Antibody substitutions against a MoaD/ThiS family protein

The target is a MoaD/ThiS family protein from Thermoprotei. Its site spans helices, strands and loops, and mixes hydrophobic with charged side chains. All structures and effects on binding described here are computed, with none measured in a laboratory.

Target sequence: MRVCIKFLGNLAELLGSEVCLELSRCSSIAEVMWSLIKEKNVPVVPEHLIFLSGGKSVSPEDSICRFNELYVIRTLQGG

Starting antibody Fv: VH: QVQLVQSGAEVKKPGSSVKVSCKVSGGTFSEHSTNWVRQAPGQGLEWMGRILPLRGRINYAQKFQGRVTITADESTSTAYMELSSLRSEDTAVYYCARSNDYLGLGIWGQGTMVTVSS VL: DIQMTQSPSSLSASVGDRVTITCQASQDVPFLLNWYQHKPGKAPNLLISDTSKLQTGVPSRFSGSGSGTHFTFTISSLQPEDIATYYCQHFDPFKSSTFGQGTKLEIK

Co-folded model of the target and the binder:
Amino acid sequence: MRVCIKFLGNLAELLGSEVCLELSRCSSIAEVMWSLIKEKNVPVVPEHLIFLSGGKSVSPEDSICRFNELYVIRTLQGG
Amino acid sequence: QVQLVQSGAEVKKPGSSVKVSCKVSGGTFSEHSTNWVRQAPGQGLEWMGRILPLRGRINYAQKFQGRVTITADESTSTAYMELSSLRSEDTAVYYCARSNDYLGLGIWGQGTMVTVSS
Amino acid sequence: DIQMTQSPSSLSASVGDRVTITCQASQDVPFLLNWYQHKPGKAPNLLISDTSKLQTGVPSRFSGSGSGTHFTFTISSLQPEDIATYYCQHFDPFKSSTFGQGTKLEIK
Repeated sequence: MRVCIKFLGNLAELLGSEVCLELSRCSSIAEVMWSLIKEKNVPVVPEHLIFLSGGKSVSPEDSICRFNELYVIRTLQGG
Repeated sequence: QVQLVQSGAEVKKPGSSVKVSCKVSGGTFSEHSTNWVRQAPGQGLEWMGRILPLRGRINYAQKFQGRVTITADESTSTAYMELSSLRSEDTAVYYCARSNDYLGLGIWGQGTMVTVSS
Repeated sequence: DIQMTQSPSSLSASVGDRVTITCQASQDVPFLLNWYQHKPGKAPNLLISDTSKLQTGVPSRFSGSGSGTHFTFTISSLQPEDIATYYCQHFDPFKSSTFGQGTKLEIK
């Protein structure tokens, strides 16, 4: 199954503005993000990420397949 | 240099509570989780829980759910772990530990001995 | 919570030996598997994060590998200062974490 994730701010510079993945199962948002961070080998601390759908924060433990749209942002230090 | 300095040793009676502090100095506080790990005499390391102040995220090990409370005071860069309804098997050294950017526990406090005896 | 079982519980080896410790998880580890060294009277010391990533200052004789439910930690040539108890730990940044029960390593 195919899911697409949109990255905002400095994450877009590291990961691209959108990444679409073919998934073998409906993993949690957190598991999918961890796999992507490892694949891209980028300096992203998963604990700092915020996940949004429909303008609301969603739990990283939720199935990624529950969301038609998923945005990911990172709080910048000092900002 | 980031350092974690814990409160001093405590002797407690069964049924009481203990609150151990962990002050972070020499670095940021909110962006790293503070984890609590204990070791009873002759036993292995046991993860108790964590707090990430940046997100207000708190997680507890299932074994301690309902007895442990982890809090943080950002104004003093201090995390706290409180364990209630103490028993003799809670006698242990309690450590705080700070996650690093690679999600390992890279910096540890000196440990706090808590002795529970009647 | 994911349970972590280490094997062996203890072992003795000679200086220069290759030492291997295994860690078995009760289910697939979704995030990280870390390895720690713990010597009496000191705080635990992180050696390896994320299965195989050596921490700064850790000698290259230490290594880790594995995936899913089965992970290994190896000391390629045992040194006298490696006497310690070694722990694996799964780390889930959004839920819980668990240590294995430990492997006590002694020098013959």

Binder residues are marked VH or VL and numbered sequentially along each chain; unmarked residues belong to the target. Each step alters the working design, the best one so far.

Step 1. VL F91 grazes E47, while VL F94 rests against A30, P46, E47 and P60. What follows from VL F91L with VL F94N?

Prediction: The pair is expected to reduce affinity sharply and is dropped. No reliable pose emerges, perhaps because a small, polar asparagine cannot replace a ring lying against alanine and prolines.

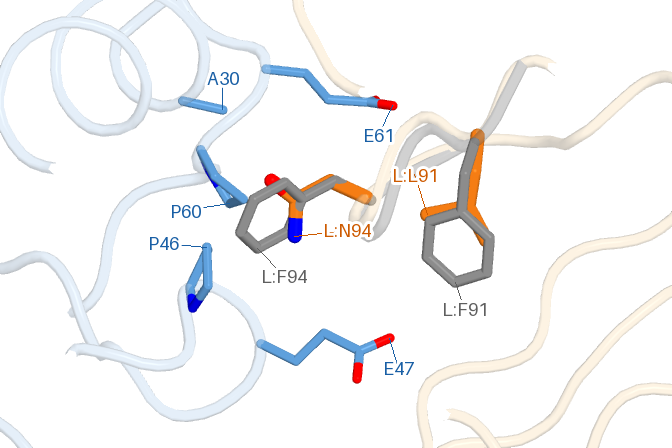
VL F94N and VL F91L overlaid on the earlier pose near A30, P46, E47 and P60, with old side chains gray, new ones orange and target residues blue. The close-ups each come from a single predicted structure, whose polar contacts are dashed; the text follows the consensus of the predictions, so the two can differ.

Step 2. VL D50 forms a salt bridge with K38, and VL F94 lies against P46 and P60. How do VL D50L and VL F94Y fare?

Prediction: They are far inferior by the score and are discarded. The binding geometry is uncertain, but leucine cannot pair with lysine's charge, and tyrosine's hydroxyl may be costly to bury.

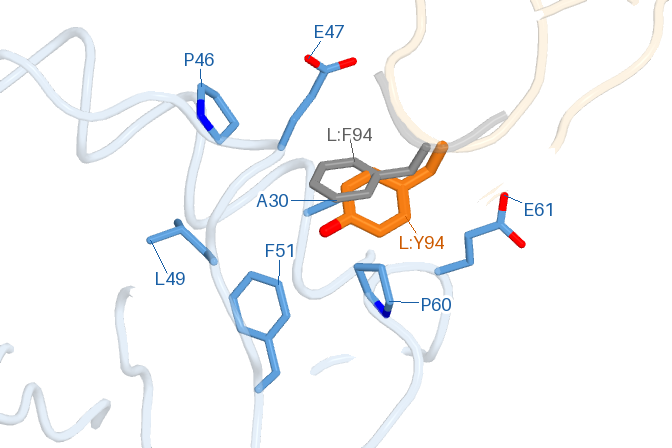
VL F94Y overlaid on the earlier pose near A30, P46, F51 and P60.

Step 3. VH T28 only brushes Q77, as VH S33 does E47. What do VH T28V and VH S33N do?

Prediction: Much weaker binding is predicted, so neither stays. The complex is not confidently placed, and such faint original contacts do not explain why.

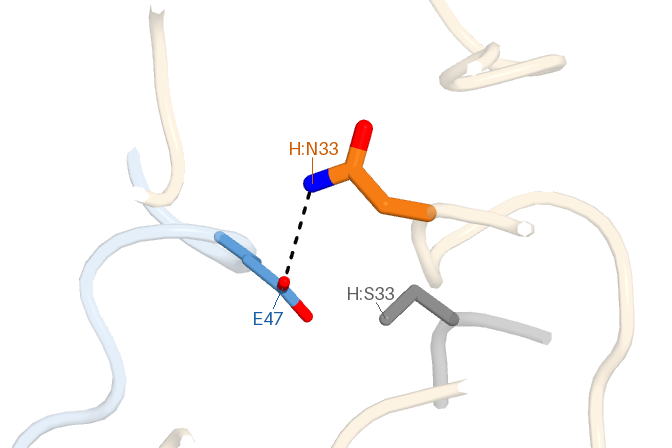
VH S33N beside E47.

Step 4. VH R57 skims E47, which VL F94 also contacts. What happens with VH R57W and VL F94T?

Prediction: This combination is predicted to be very damaging and is set aside. No dependable pose results; threonine may be too short to cover the ring's patch, or tryptophan too bulky beside E47.

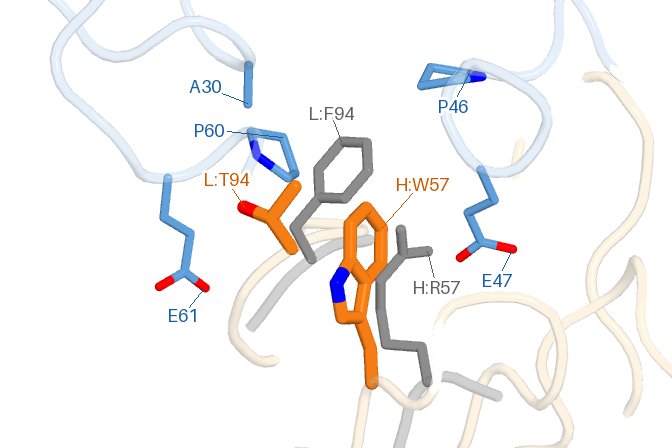
VL F94T and VH R57W near A30, P46, E47 and P60.

Step 5. VH L52 and VL F94 both lean on E47. How do VH L52I and VL F94L, which keep both positions hydrophobic, compare?

Prediction: The variant is far inferior by the score, leaving the starting design in place. Its pose is unresolved, suggesting that shape matters as well as hydrophobicity at one or both positions.

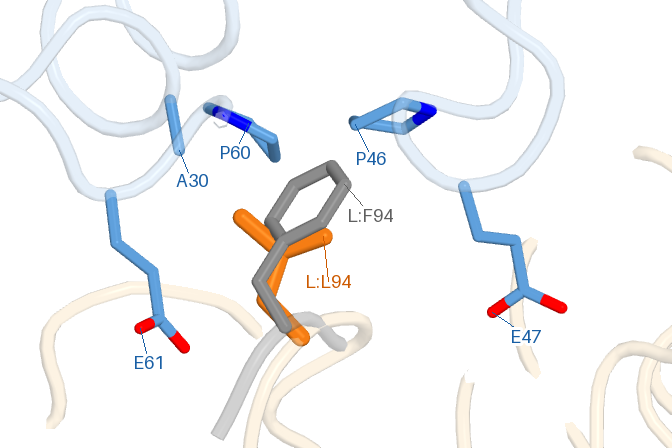
VL F94L near A30, P46, E47 and P60.

Step 6. VH R55 hydrogen-bonds to the H48 backbone and touches I50, while VL K95 scarcely reaches E61. What comes of VH R55L and VL K95L?

Prediction: The pair is expected to enhance affinity and enters the working design. VH L55 nestles against H48, I50 and T75, and VL L95 against P60 and E61. Elsewhere, E47 gains hydrogen bonds with VH S33 and a salt bridge with VH R50, while VH L103 leaves P46 and E47, and VL F31 loses its backbone hydrogen bond to W34. The leucines probably suit these partly nonpolar surfaces, though their contributions cannot be separated.

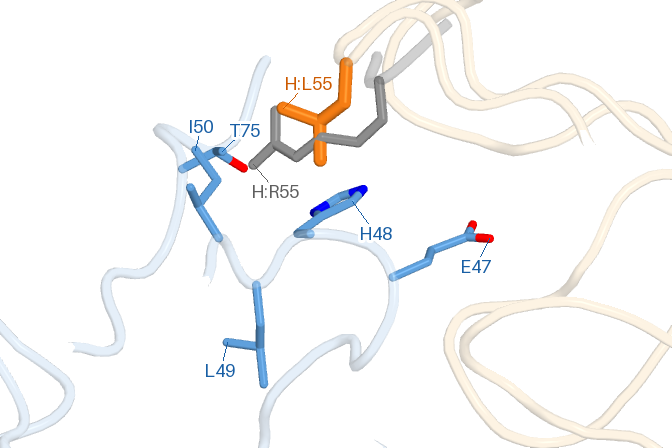
VH R55L near H48, I50 and T75.

Step 7. VH E31 makes a backbone hydrogen bond to H48. VH R57 now bonds to the E47 and L49 backbone and touches P60. What is the effect of VH E31F with VH R57F?

Prediction: Affinity is expected to fall steeply, and both are rejected. No trustworthy pose is found, possibly because phenylalanine cannot donate arginine's hydrogen bonds.

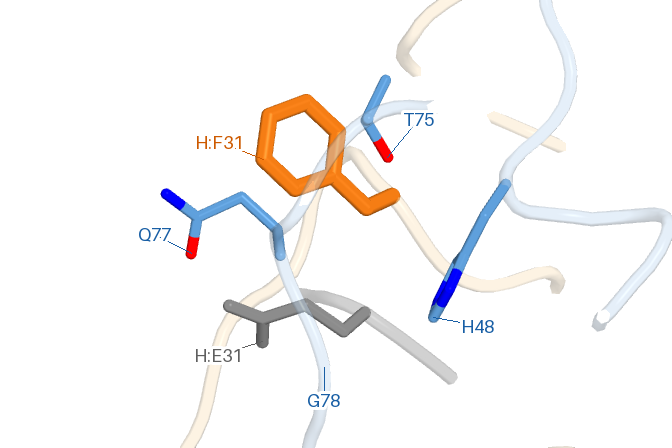
VH E31F near H48, T75 and Q77.

Step 8. VL F31 covers A30, E31 and W34, while VL F94 now sits among A30, M33, W34, P46, L49 and F51. How do VL F31Y and VL F94I perform?

Prediction: They are predicted to be severely damaging and are not retained. The arrangement is uncertain, but branched isoleucine may fill this hydrophobic pocket less well than a flat ring.

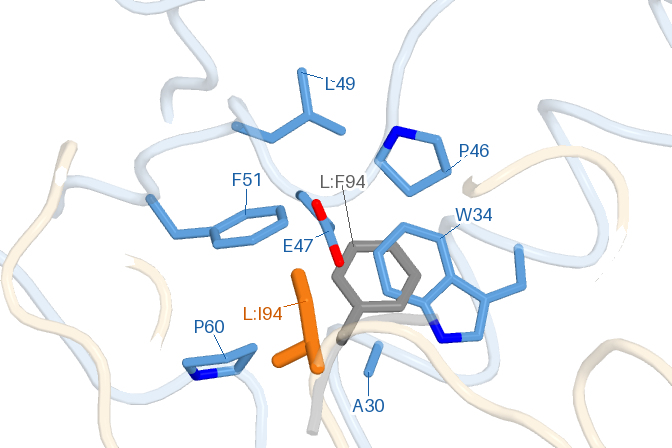
VL F94I among A30, W34, P46, L49 and F51.

Step 9. VH L52 lies against E47, and VH D101 has no stable target contact. What about VH L52K and VH D101W?

Prediction: The variant is predicted to bind much more weakly and is dropped. It has no clear pose. Although lysine could pair with E47, burying its charge or accommodating tryptophan may cost more.

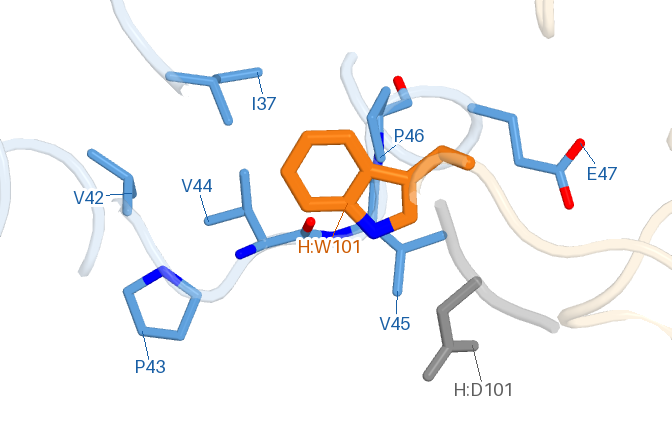
VH D101W overlaid on the earlier pose near I37, V45 and P46.

Step 10. VH T28 has no lasting contact, whereas VH R57 holds the E47 and L49 backbone. Where do VH T28Y and VH R57H lead?

Prediction: By the score they are far inferior, so the working design stands. No convincing complex forms in the model; histidine may be too short to reach that backbone.

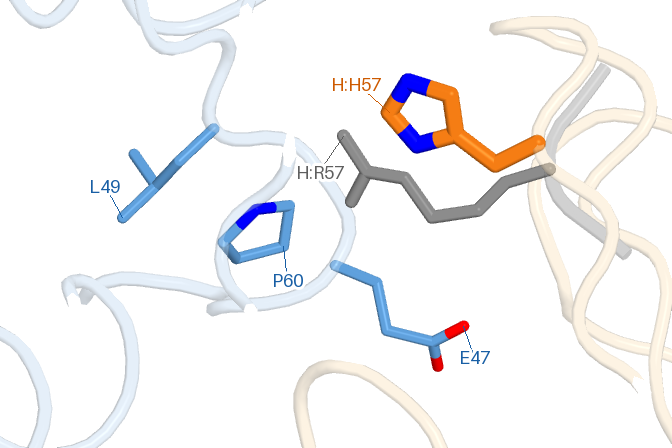
VH R57H near E47, L49 and P60.

Step 11. VH R50 pairs with the charge of E47, and VH R57 bonds to its backbone. What results from VH R50H and VH R57K?

Prediction: A large loss of affinity is expected, and the pair is discarded. The pose is unreliable, but a shorter, mostly neutral histidine would probably forfeit the salt bridge.

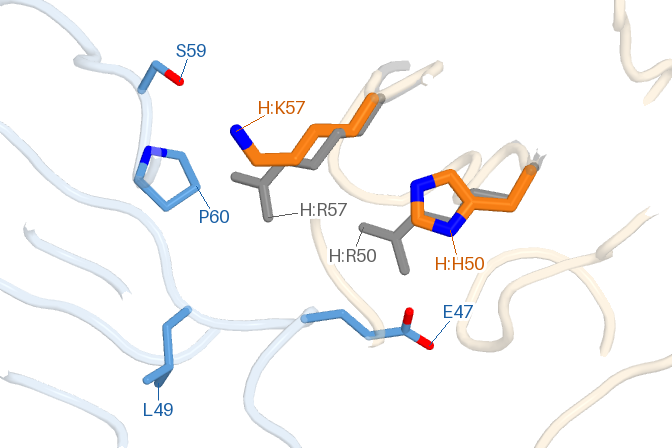
VH R57K and VH R50H overlaid on the earlier pose near E47, L49 and P60.

Step 12. VH L52 presses on E47, which VH S99 only just reaches. How does the design respond to VH L52Y and VH S99T?

Prediction: The substitutions are predicted to be highly damaging and are left behind. With no settled pose, crowding of E47 by the larger side chains is only a possible explanation.

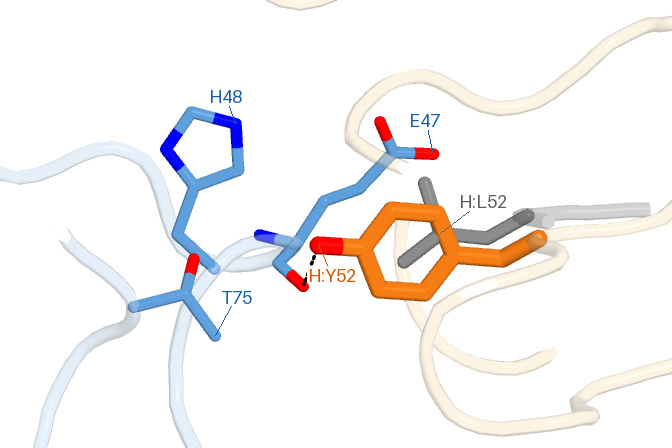
VH L52Y near E47, H48 and T75.

Step 13. VH R57 touches P60 alongside its backbone bonds, and VL P30 rests on E31. What do VH R57K and VL P30I bring?

Prediction: This variant is predicted to bind more tightly and becomes the working design. VH K57 keeps the bonds to E47 and L49 but leaves P60. VL I30 still touches E31 and adds a backbone hydrogen bond to W34, while VH Y102 gains contact with H48. Removing proline may free the loop to adjust. Lysine's acceptability here points to VH R50H as the likelier problem in step 11.

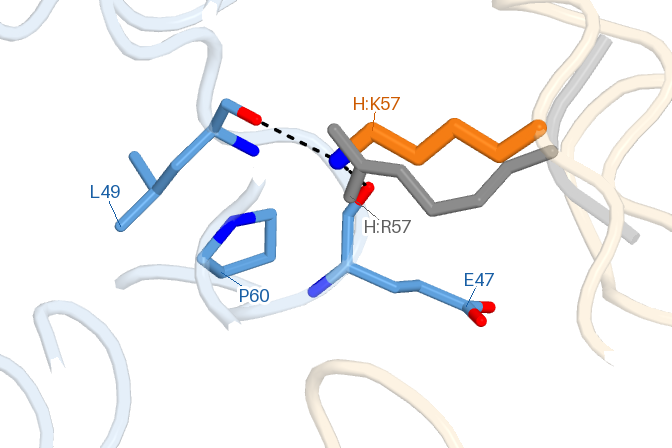
VH R57K near E47, L49 and P60.

Step 14. VH Y102 contacts V45 and H48, while VL D92 has no persistent target partner. What follows from VH Y102T and VL D92N?

Prediction: Together they are predicted to be advantageous, and both are carried forward. Neither new residue steadily touches the target. However, VH E31 and VH L54 now reach L76 and VH L103 meets W34, while VL F94 loses L49. The benefit may be indirect, through a resettling of the loops.

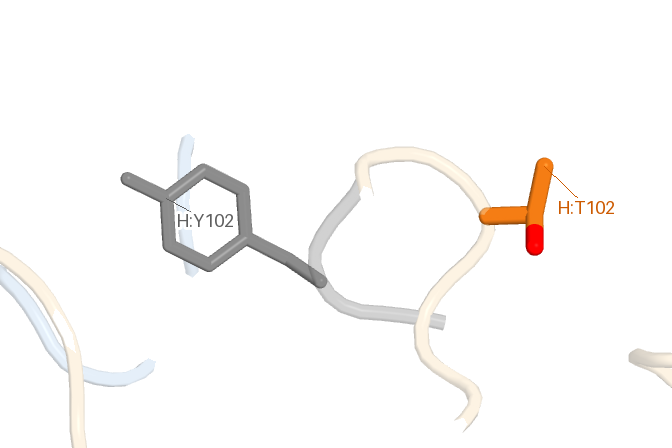
VH Y102T, with the old binder overlaid on the new pose and no target residue close enough to draw.

Step 15. VL F31 lies on A30, E31 and W34, and VL F94 meets A30, M33, W34, P46, F51 and P60. How do VL F31I and VL F94W fare?

Prediction: They are expected to reduce affinity greatly and are rejected. VL W94 keeps the pocket contacts and hydrogen-bonds to the P46 backbone; VL I31 loses A30 but gains a backbone bond to W34. Meanwhile, VH L55 loses H48, and VH K57 loses its bonds to E47 and L49. The larger ring may shift the binder enough to loosen the VH side.

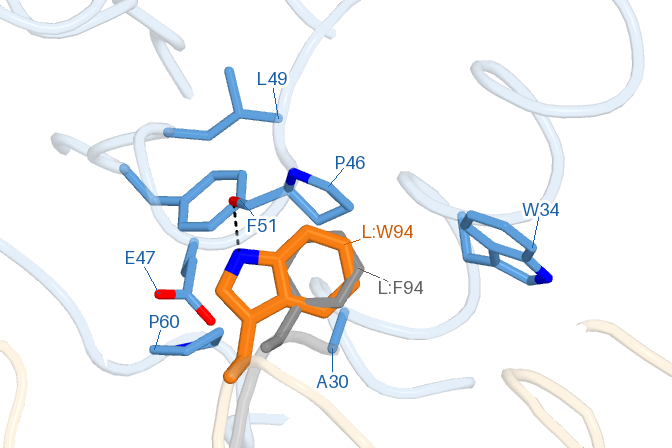
VL F94W among A30, W34, P46, F51 and P60.

Step 16. VL I30 touches E31 and bonds to W34, while VL L95 lies against P60 and E61. What happens when VL I30P and VL L95K restore the starting residues?

Prediction: The result is far inferior by the score and is not kept. VL P30 retains E31 but lacks the W34 bond, and VL K95 trades P60 for a salt bridge with E61. VH E31 and VH L54 lose L76, and VL F94 loses M33. The new charge pair apparently cannot offset these losses, though either reversion could be responsible.

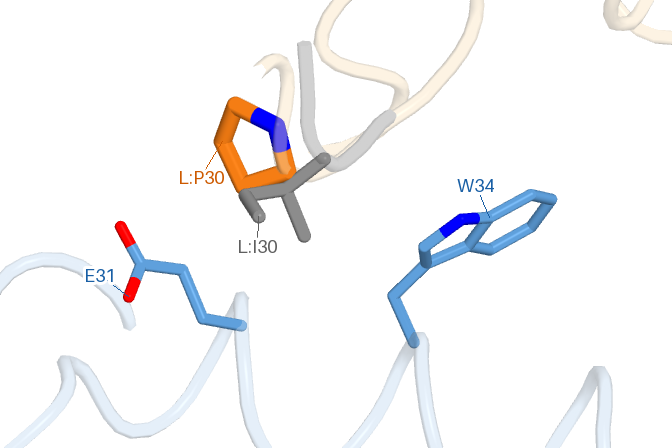
VL I30P beside E31 and W34.

The best design is the one from step 14, carrying VH R55L, VH R57K, VH Y102T, VL P30I, VL D92N and VL K95L. It is far superior to the start by the score, with a confidently predicted interface.

Final sequence: VH: QVQLVQSGAEVKKPGSSVKVSCKVSGGTFSEHSTNWVRQAPGQGLEWMGRILPLLGKINYAQKFQGRVTITADESTSTAYMELSSLRSEDTAVYYCARSNDTLGLGIWGQGTMVTVSS VL: DIQMTQSPSSLSASVGDRVTITCQASQDVIFLLNWYQHKPGKAPNLLISDTSKLQTGVPSRFSGSGSGTHFTFTISSLQPEDIATYYCQHFNPFLSSTFGQGTKLEIK

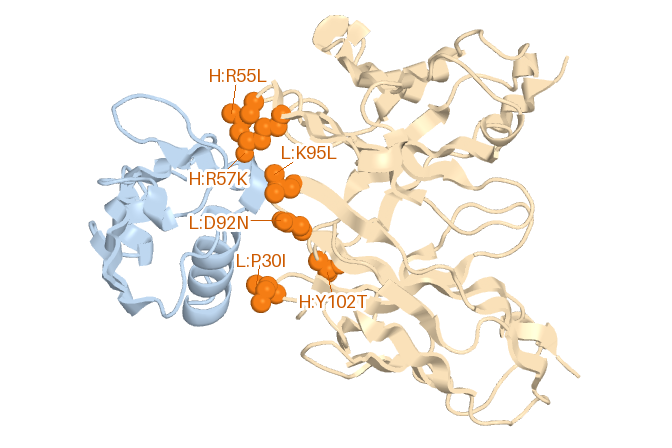
The final complex, with the target pale blue, the binder pale orange and side chains that differ from the start as orange spheres.

The predictions favor a hydrophobic VL surface: phenylalanine at VL 94 among M33, W34, P46 and F51, with VL I30, VL F31, VL L32 and VL P93 around W34, and VL L95 against P60. VL D50 supplies a negative charge for K38. Around E47 they favor small, polar VH S33, positively charged VH R50, and a long hydrogen-bond donor, lysine or arginine, at VH 57. Leucines at VH 52, 54 and 55 cover the surface formed by E47, H48, I50, T75 and L76.

They disfavor replacing VL F94 or VH L52, removing the salt bridges to E47 and K38, or putting a ring at VH 57. Because every substitution is tested with a partner, these preferences for individual positions remain inferences.